The binder covers one face of a helix in a BON domain-containing protein from an Acidobacteriota bacterium, along with the loops at either end. This surface runs from a nonpolar patch of prolines, leucine and alanines, past two lysines and another leucine, to a polar loop.

The target sequence: MKNLILTLAMTAALVGCSNWNRATPAPLDNAATTAEVKKNLLSDSLTGIDVDTRDGVVTLSGHLPTRDARRTAVHDASKVKGVHRVVDNIAVP

The starting design, a 66-residue minibinder that lays two helices on this surface: SKNDIKKDLLDFLSDFTKEAIREAREAISAASSSGSPSAVAAIIAEVPPNIKMALDITEDLIKIIN

The predicted pose of the binder on its target:
């Protein structure tokens, strides 16, 4: 039992070295994508939008004053490298 | 002008987030090579919240300008 735990830890370290270096950890990738999306939104003066990114899927939520603003927000998110889906949860009056 | 200030804030935000992510990737690579999973976990726990703080501050400043 004790040797199994040590074996699993050593195996995880070896895999971590190889796989970890080849791929950025998911929380860091998500943060990078979120930052790029948010930067694009702020560039268009679209404030008040929450951006959540998981595995290339960006979820936009919040409120914008017009449908044109919402369309712009979705576009700003979709043009970020690594985004393959945008979920539009933005409310428009 | 307001547009100049917004551009400067967005440039700062872009430079800060790119540098923070690059440094985090390098630190994770070094920690992974030395077999230190606790160091990797600490970087993952620290860097995303710092980036979020910078995003929130920049947004608040842009709201003030507008």
């Amino acid at each position: 039992m004790k040797n199994l735990i040590l074996t699993l830890a050593m195996t995880a370290a070896l895999v971590g070295c190889s796989n970890w270096n080849r791929a950025t950890p998911a929380p860091l990738d998500n943060a990078a994508t979120t930052a790029e999306v948010k930067k694009n939104l702020l560039s268009d003066s679209l404030t008040g939008i929450d951006v959540d990114t998981r595995d290339g899927v960006v979820t936009l939520s919040g409120h914008l004053p017009t449908r044109d603003a919402r369309r712009t927000a979705v576009h700003d998110a979709s043009k970020v490298k690594g985004v393959h889906r945008v979920v539009d949860n933005i409310a428009v009056p | 002008s307001k547009n100049d200030i917004k551009k400067d804030l967005l440039d700062f935000l872009s430079d800060f987030t790119k540098e923070a992510i690059r440094e985090a990737r390098e630190a994770i690579s070094a920690a992974s090579s030395s077999g230190s999973p606790s160091a990797v976990a600490a970087i993952i726990a620290e860097v995303p919240p710092n980036i979020k703080m910078a995003l929130d501050i920049t947004e608040d400043l842009i709201k003030i300008i507008n």

The structures and the effects on binding all come from computational prediction, so they are plausible estimates and not measurements. Each variant adds several swaps to the baseline, the best design so far. Residues belong to the binder unless identified as the target's.

## Variant 1: positions 44, 58 and 62

The swaps are Ile44 to Leu, Thr58 to Ile and Ile62 to Arg. Ile44 rests on target Pro25 and Pro27, while Ile62 lies against target Leu42, which Thr58 only grazes. Relative to the baseline, these swaps make a far poorer predicted binder. It cannot be placed reliably, though a charged arginine plausibly suits the target leucine badly.

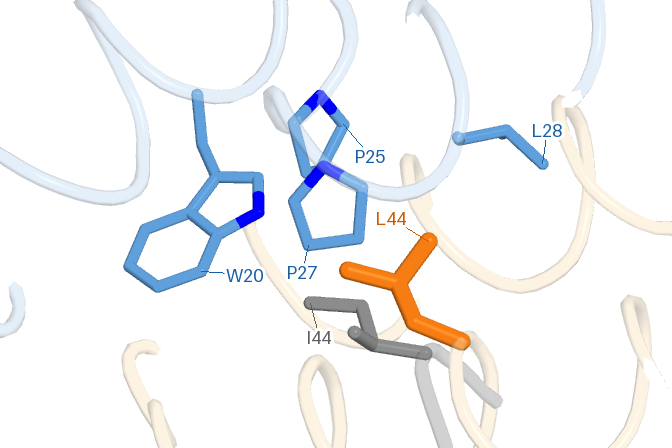
Ile44 to Leu overlaid on the earlier pose near target Pro25, Pro27 and Leu28, with the old side chain gray, the new one orange and target residues blue. Dashes in these pictures mark polar contacts in a single prediction; the description keeps to bonds found in a majority of the models.

## Variant 2: positions 10, 13 and 25

The first helix takes Leu10 to Lys, Leu13 to Ile and Arg25 to Ile. Leu10 contacts target Leu42 and Ser43, and Leu13 meets target Lys39. Arg25 hydrogen-bonds to target Thr24 and forms a salt bridge with target Asp29. With these swaps, the modelled hold on the target loosens sharply. No dependable pose emerges; one suspect is the charge brought up against target Leu42.

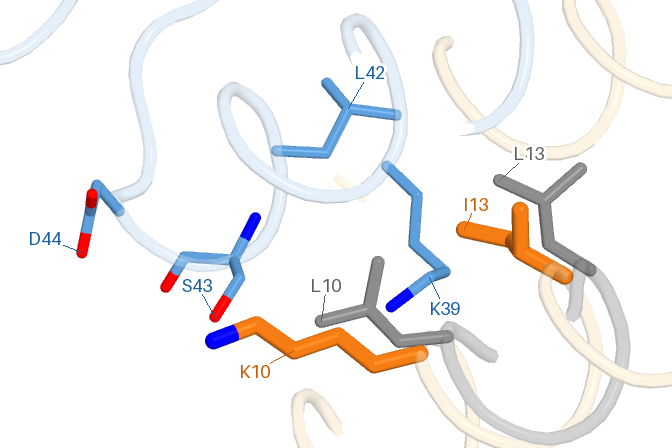
Leu10 to Lys and Leu13 to Ile overlaid on the earlier pose, near target Lys39, Leu42 and Ser43.

## Variant 3: positions 14 and 25

Ser14 to Tyr changes a neighbour of target Lys39, and Arg25 to Ser shortens the partner of target Thr24 and Asp29. With both in place, predicted binding is weaker than the baseline's. The binder shifts, and Tyr14 still meets target Lys39, but Ser25 finds no lasting partner. Losing arginine's reach may be the cost, though the tyrosine could contribute.

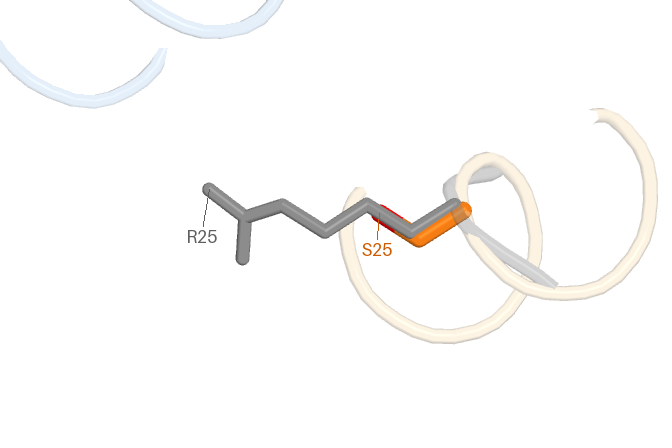
Arg25 to Ser, with the old binder overlaid on the new pose.

## Variant 4: positions 44, 55 and 63

Ile44 to Leu returns with Leu55 to His and Lys63 to Gln. Ile44 touches target Pro25 and Pro27, Leu55 sits on target Ala35 and Lys38, and Lys63 lies against target Thr47. The result is a poorer predicted binder than the baseline. Its placement is uncertain, but histidine may be too polar for an alanine methyl and a lysine's hydrocarbon stem.

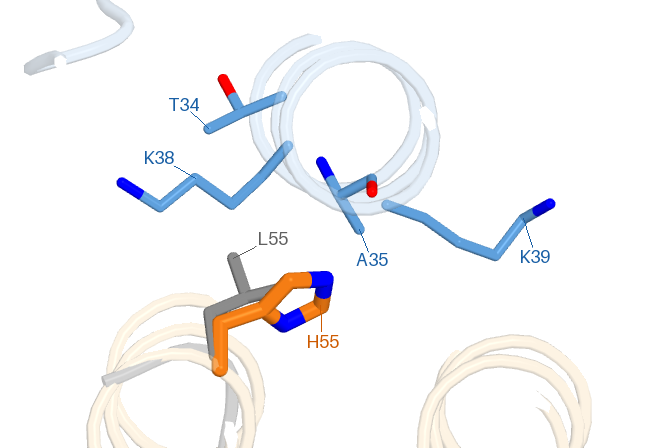
Leu55 to His overlaid on the earlier pose, near target Thr34, Ala35, Lys38 and Lys39.

## Variant 5: positions 6, 10 and 48

Next come Lys6 to His, Leu10 to Phe and Pro48 to Tyr. Lys6 hydrogen-bonds to target Ser45 and the backbone of target Ser43, Leu10 covers target Leu42 and Ser43, and Pro48 sits on target Ala31. The computed grip loosens greatly, leaving no trustworthy pose. The aromatic rings may be too bulky for such closely apposed helices.

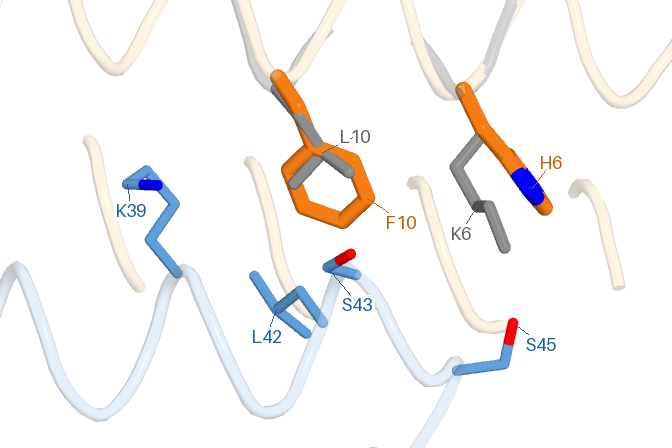
Leu10 to Phe and Lys6 to His overlaid on the earlier pose, near target Leu42, Ser43 and Ser45.

## Variant 6: positions 28, 32 and 59

This variant combines Ile28 to Tyr, Ser32 to Trp and Glu59 to Tyr. Ile28 contacts target Pro25, and Ser32 brushes target Trp20. Glu59 nestles among target Lys38, Leu42 and Thr47, forming a salt bridge with that lysine and a hydrogen bond to the backbone of target Gly48. Binding is expected to be much weaker than the baseline's. The new contacts cannot be read reliably, but tyrosine cannot supply glutamate's charge, which probably matters.

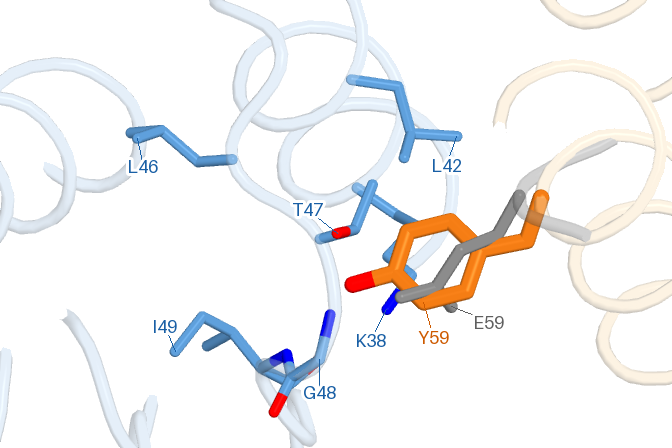
Glu59 to Tyr overlaid on the earlier pose, near target Lys38, Leu42, Thr47 and Gly48.

## Variant 7: positions 14, 39 and 55

The swaps are Ser14 to Glu, Ala39 to Lys and Leu55 to Ile. Ser14 touches target Lys39, Leu55 touches target Ala35 and Lys38, and the binder's Ala39 has no regular partner. Together they make a far better predicted binder, which becomes the baseline.

In a shifted pose, Ile55 keeps both contacts and adds target Thr34, while Glu14 lies against target Lys39 and the binder's new lysine stays free. Leu10 gains target Lys39, Pro48 gains target Leu28, and Ile51 gains target Ala31. Ala24 eases off target Leu28, and Arg25 loses its salt bridge. Closer packing and an acid near a target lysine may both help, but no swap can be credited alone.

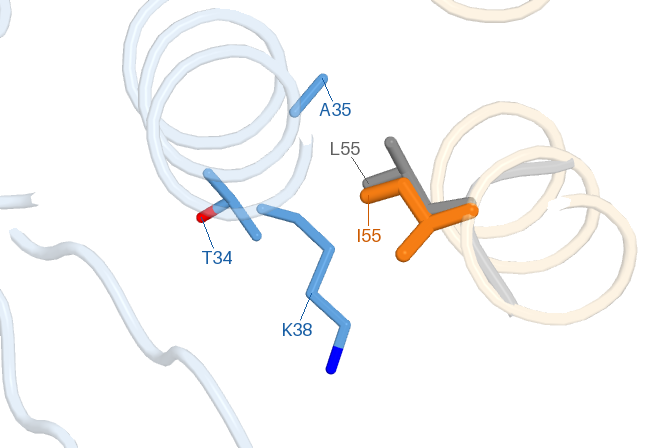
Leu55 to Ile near target Thr34, Ala35 and Lys38, with the old binder overlaid on the new pose.

## Variant 8: positions 29 and 34

Ser29 to Glu and Ser34 to Ala alter first-helix residues with no consistent target contact. With this pair, the modelled hold tightens, and both are carried forward. The pose shifts, yet neither new residue engages the target, so contacts do not explain the gain. Both favor helix more than serine does and might steady the fold.

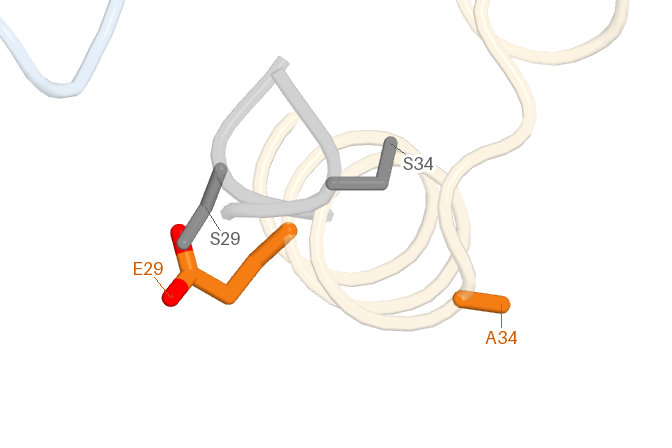
Ser29 to Glu and Ser34 to Ala, with no target residue near enough to show.

## Variant 9: positions 21 and 61

Ile21 to Val trims a side chain resting on target Leu28 and Ala32, and Leu61 to Ile changes one outside the interface. With both in place, computed binding is weaker than the baseline's. Val21 only skims target Thr24, Leu28 and Ala32, and a shift brings Ala24 onto target Leu28. Either the thinner contact or altered packing around Ile61 could contribute.

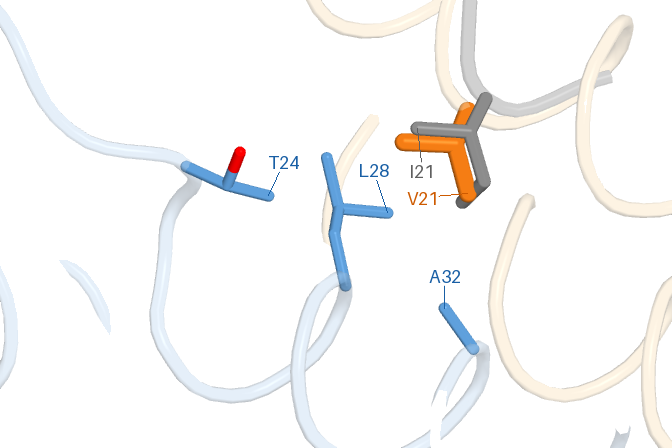
Ile21 to Val beside target Thr24, Leu28 and Ala32.

## Variant 10: positions 15, 21 and 64

Ile21 to Val now comes with Asp15 to Asn and Ile64 to Lys. Of the old residues, only Ile21 engages the target, at its Leu28 and Ala32. These swaps make a roughly equivalent predicted binder, and the baseline stays. Again the pose shifts, Val21 makes glancing contact and Ala24 settles on target Leu28. Valine's effect seems to depend on its company.

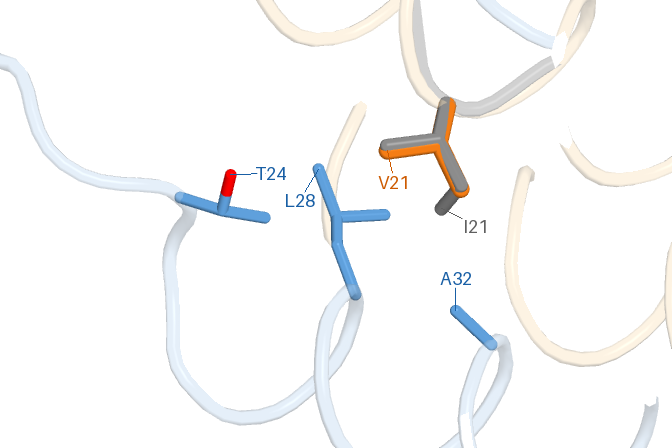
Ile21 to Val near target Thr24, Leu28 and Ala32, with the old binder overlaid on the new pose.

## Variant 11: positions 24, 48 and 61

Here the swaps are Ala24 to Gly, Pro48 to Glu and Leu61 to Ile. Ala24 grazes target Leu28, Pro48 spans target Pro27, Leu28 and Ala31, and Leu61 has no target partner. The predicted hold loosens.

Glu48 keeps only target Leu28. As the binder shifts, Arg25 bonds to target Asp29 and the backbone of target Pro27, and Ile28 trades target Pro25 for Pro27. Leu10 loses target Lys39, and Ile21 loses target Leu28. A carboxylate probably suits this nonpolar patch less well than proline's ring.

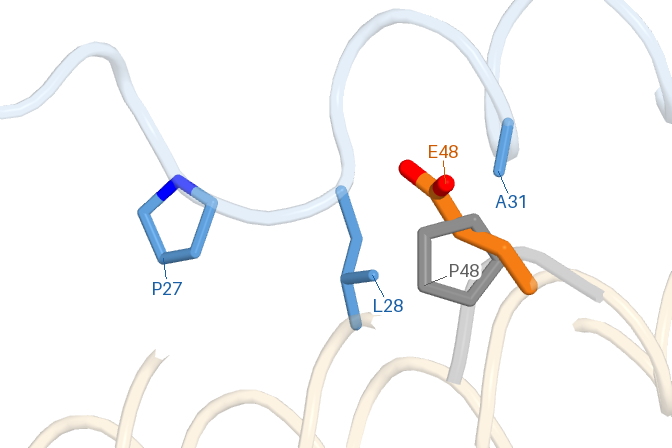
Pro48 to Glu beside target Pro27, Leu28 and Ala31.

## Variant 12: positions 48, 60 and 65

Pro48 to Glu recurs with Asp60 to Asn and Ile65 to Leu. Only the proline is in the interface, on target Pro27, Leu28 and Ala31. With these in place, modelled binding is far weaker than the baseline's. The pose shifts, none of the new residues holds a contact, and Ile51 leaves target Ala31. Two setbacks with different companions point toward Glu48, without isolating it.

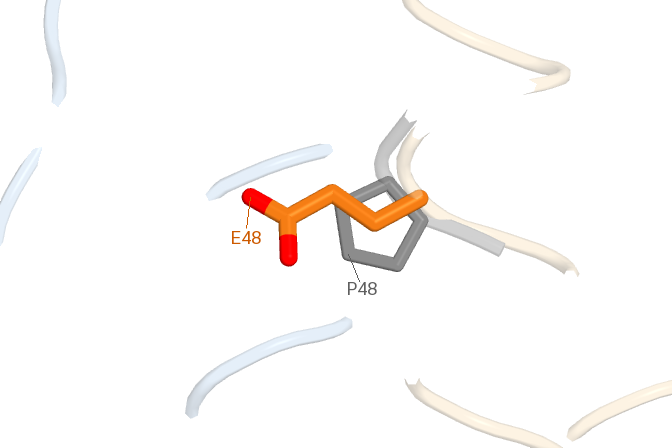
Pro48 to Glu, with the old binder overlaid on the new pose.

## Variant 13: positions 6, 59 and 63

Lys6 to Ile, Glu59 to Asn and Lys63 to Ser all face the target's polar loop. Lys6 bonds to target Ser43 and Ser45, Glu59 bonds to target Lys38 and Gly48, and Lys63 leans on target Thr47. Relative to the baseline, this is a much poorer predicted binder. It adopts a different pose in which all three positions disengage, suggesting that the long, charged side chains together anchor this end.

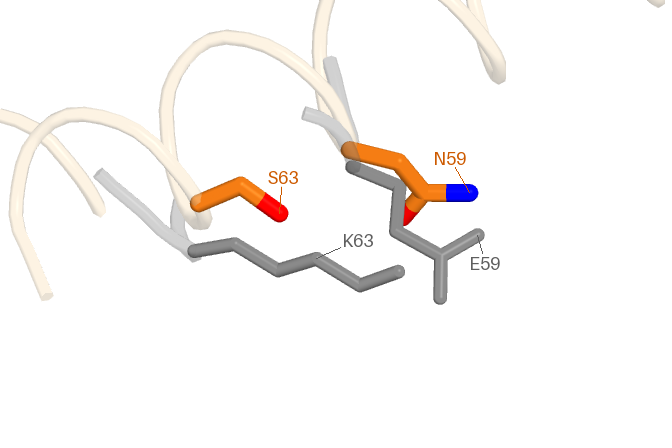
Glu59 to Asn and Lys63 to Ser, with the old binder overlaid on the new pose.

## Variant 14: positions 21, 24 and 49

Ile21 to Val and Ala24 to Gly are joined by Pro49 to Lys. Ile21 rests on target Leu28 and Ala32, Ala24 brushes target Leu28, and Pro49 has no stable contact. The computed hold tightens, and this becomes the baseline.

Val21 and Gly24 touch the target only lightly, Lys49 stays free, and Ile28 and Ile44 both lose target Pro25, so the contacts offer no explanation. Replacing the second of two consecutive prolines might relax the helix, but that swap is never tested alone.

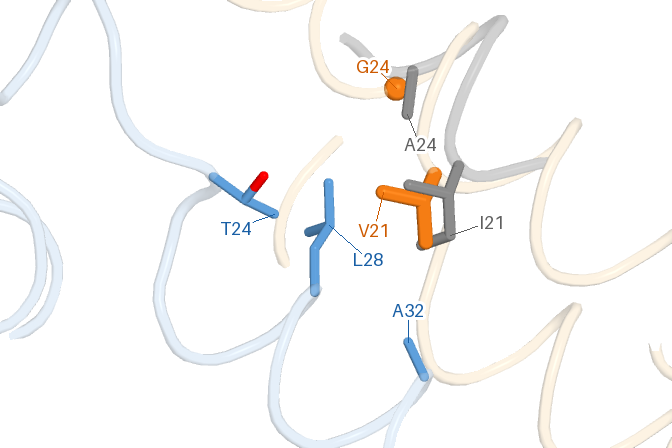
Ile21 to Val and Ala24 to Gly beside target Thr24, Leu28 and Ala32.

## Variant 15: positions 10 and 48

The swaps are Leu10 to Pro and Pro48 to Phe. Leu10 covers target Lys39, Leu42 and Ser43, and Pro48 covers target Pro27, Leu28 and Ala31. With both in place, predicted binding is much weaker than the baseline's.

In the shifted pose, Pro10 loses target Lys39, Phe48 keeps only target Ala31, and Lys6 loses both hydrogen bonds. New contacts, including a salt bridge from Glu14 to target Lys39, do not compensate. Proline likely distorts the first helix, and phenylalanine may be too large.

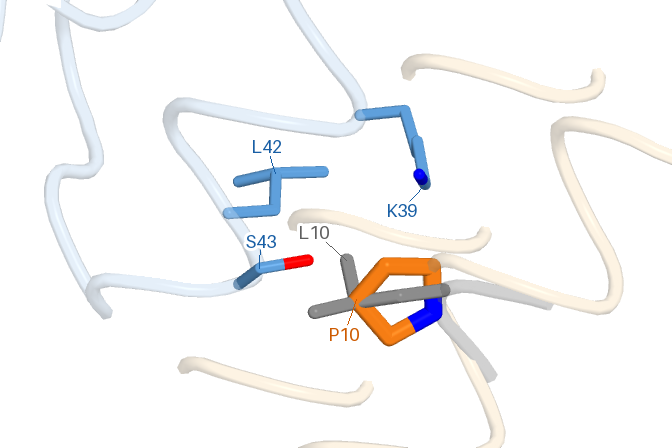
Leu10 to Pro near target Lys39, Leu42 and Ser43, with the old binder overlaid on the new pose.

## Variant 16: positions 44 and 51

Ile44 to Glu and Ile51 to Phe replace residues lying on target Pro27 and Ala31, respectively. They make a far poorer predicted binder than the baseline. Glu44 still meets target Pro27, and Phe51 spreads over target Ala31, Ala32 and Ala35. The binder shifts and Ile28 regains target Pro25, but Pro48 loses target Pro27 and Leu28, and Arg25 leaves target Thr24. The ring may lever Pro48 away, while the acid faces a nonpolar surface.

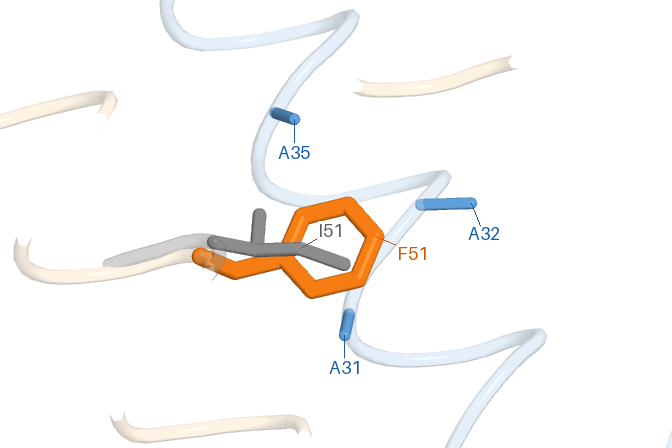
Ile51 to Phe near target Ala31, Ala32 and Ala35, with the old binder overlaid on the new pose.

## What the target asks of a binder

The best design is variant 14, which has a confidently modelled interface and is predicted to bind far better than the start. It carries Ser14 to Glu, Ile21 to Val, Ala24 to Gly, Ser29 to Glu, Ser34 to Ala, Ala39 to Lys, Pro49 to Lys and Leu55 to Ile.

Its sequence: SKNDIKKDLLDFLEDFTKEAVREGREAIEAASSAGSPSKVAAIIAEVPKNIKMAIDITEDLIKIIN

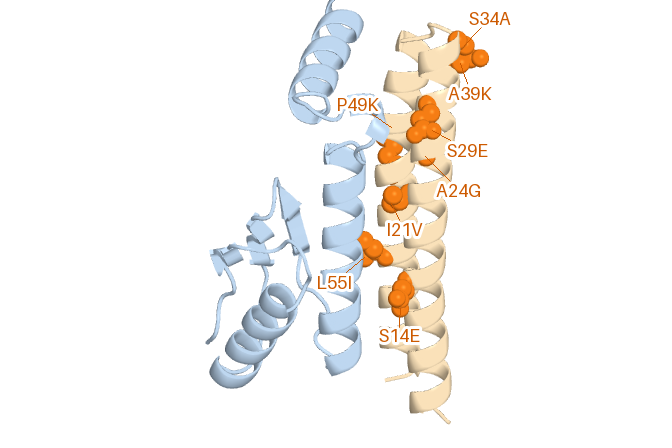
The final complex, with the target pale blue, the binder pale orange and side chains that differ from the start as orange spheres.

The predictions favor compact nonpolar side chains along the second helix: Ile44, Val47, Pro48 and Ile51 over target Pro27, Leu28 and Ala31, then Ile55 over target Thr34, Ala35 and Lys38. Leu10 and Ile62 supply aliphatic cover for target Leu42. On the first helix, Leu13 and the acidic Glu14 meet target Lys39, the small Thr17 fits target Ala32 and Ala35, and Arg25 reaches target Thr24.

At the polar end, they favor long, charged side chains: Lys6 bonding to target Ser43 and Ser45, Glu59 bonding to target Lys38 and Gly48, and Lys63 against target Thr47. Helix-friendly swaps outside the interface may also help. Although every swap is judged in a group, the predictions consistently disfavor charges on the nonpolar patches, aromatic rings in the interface and removal of the polar anchors.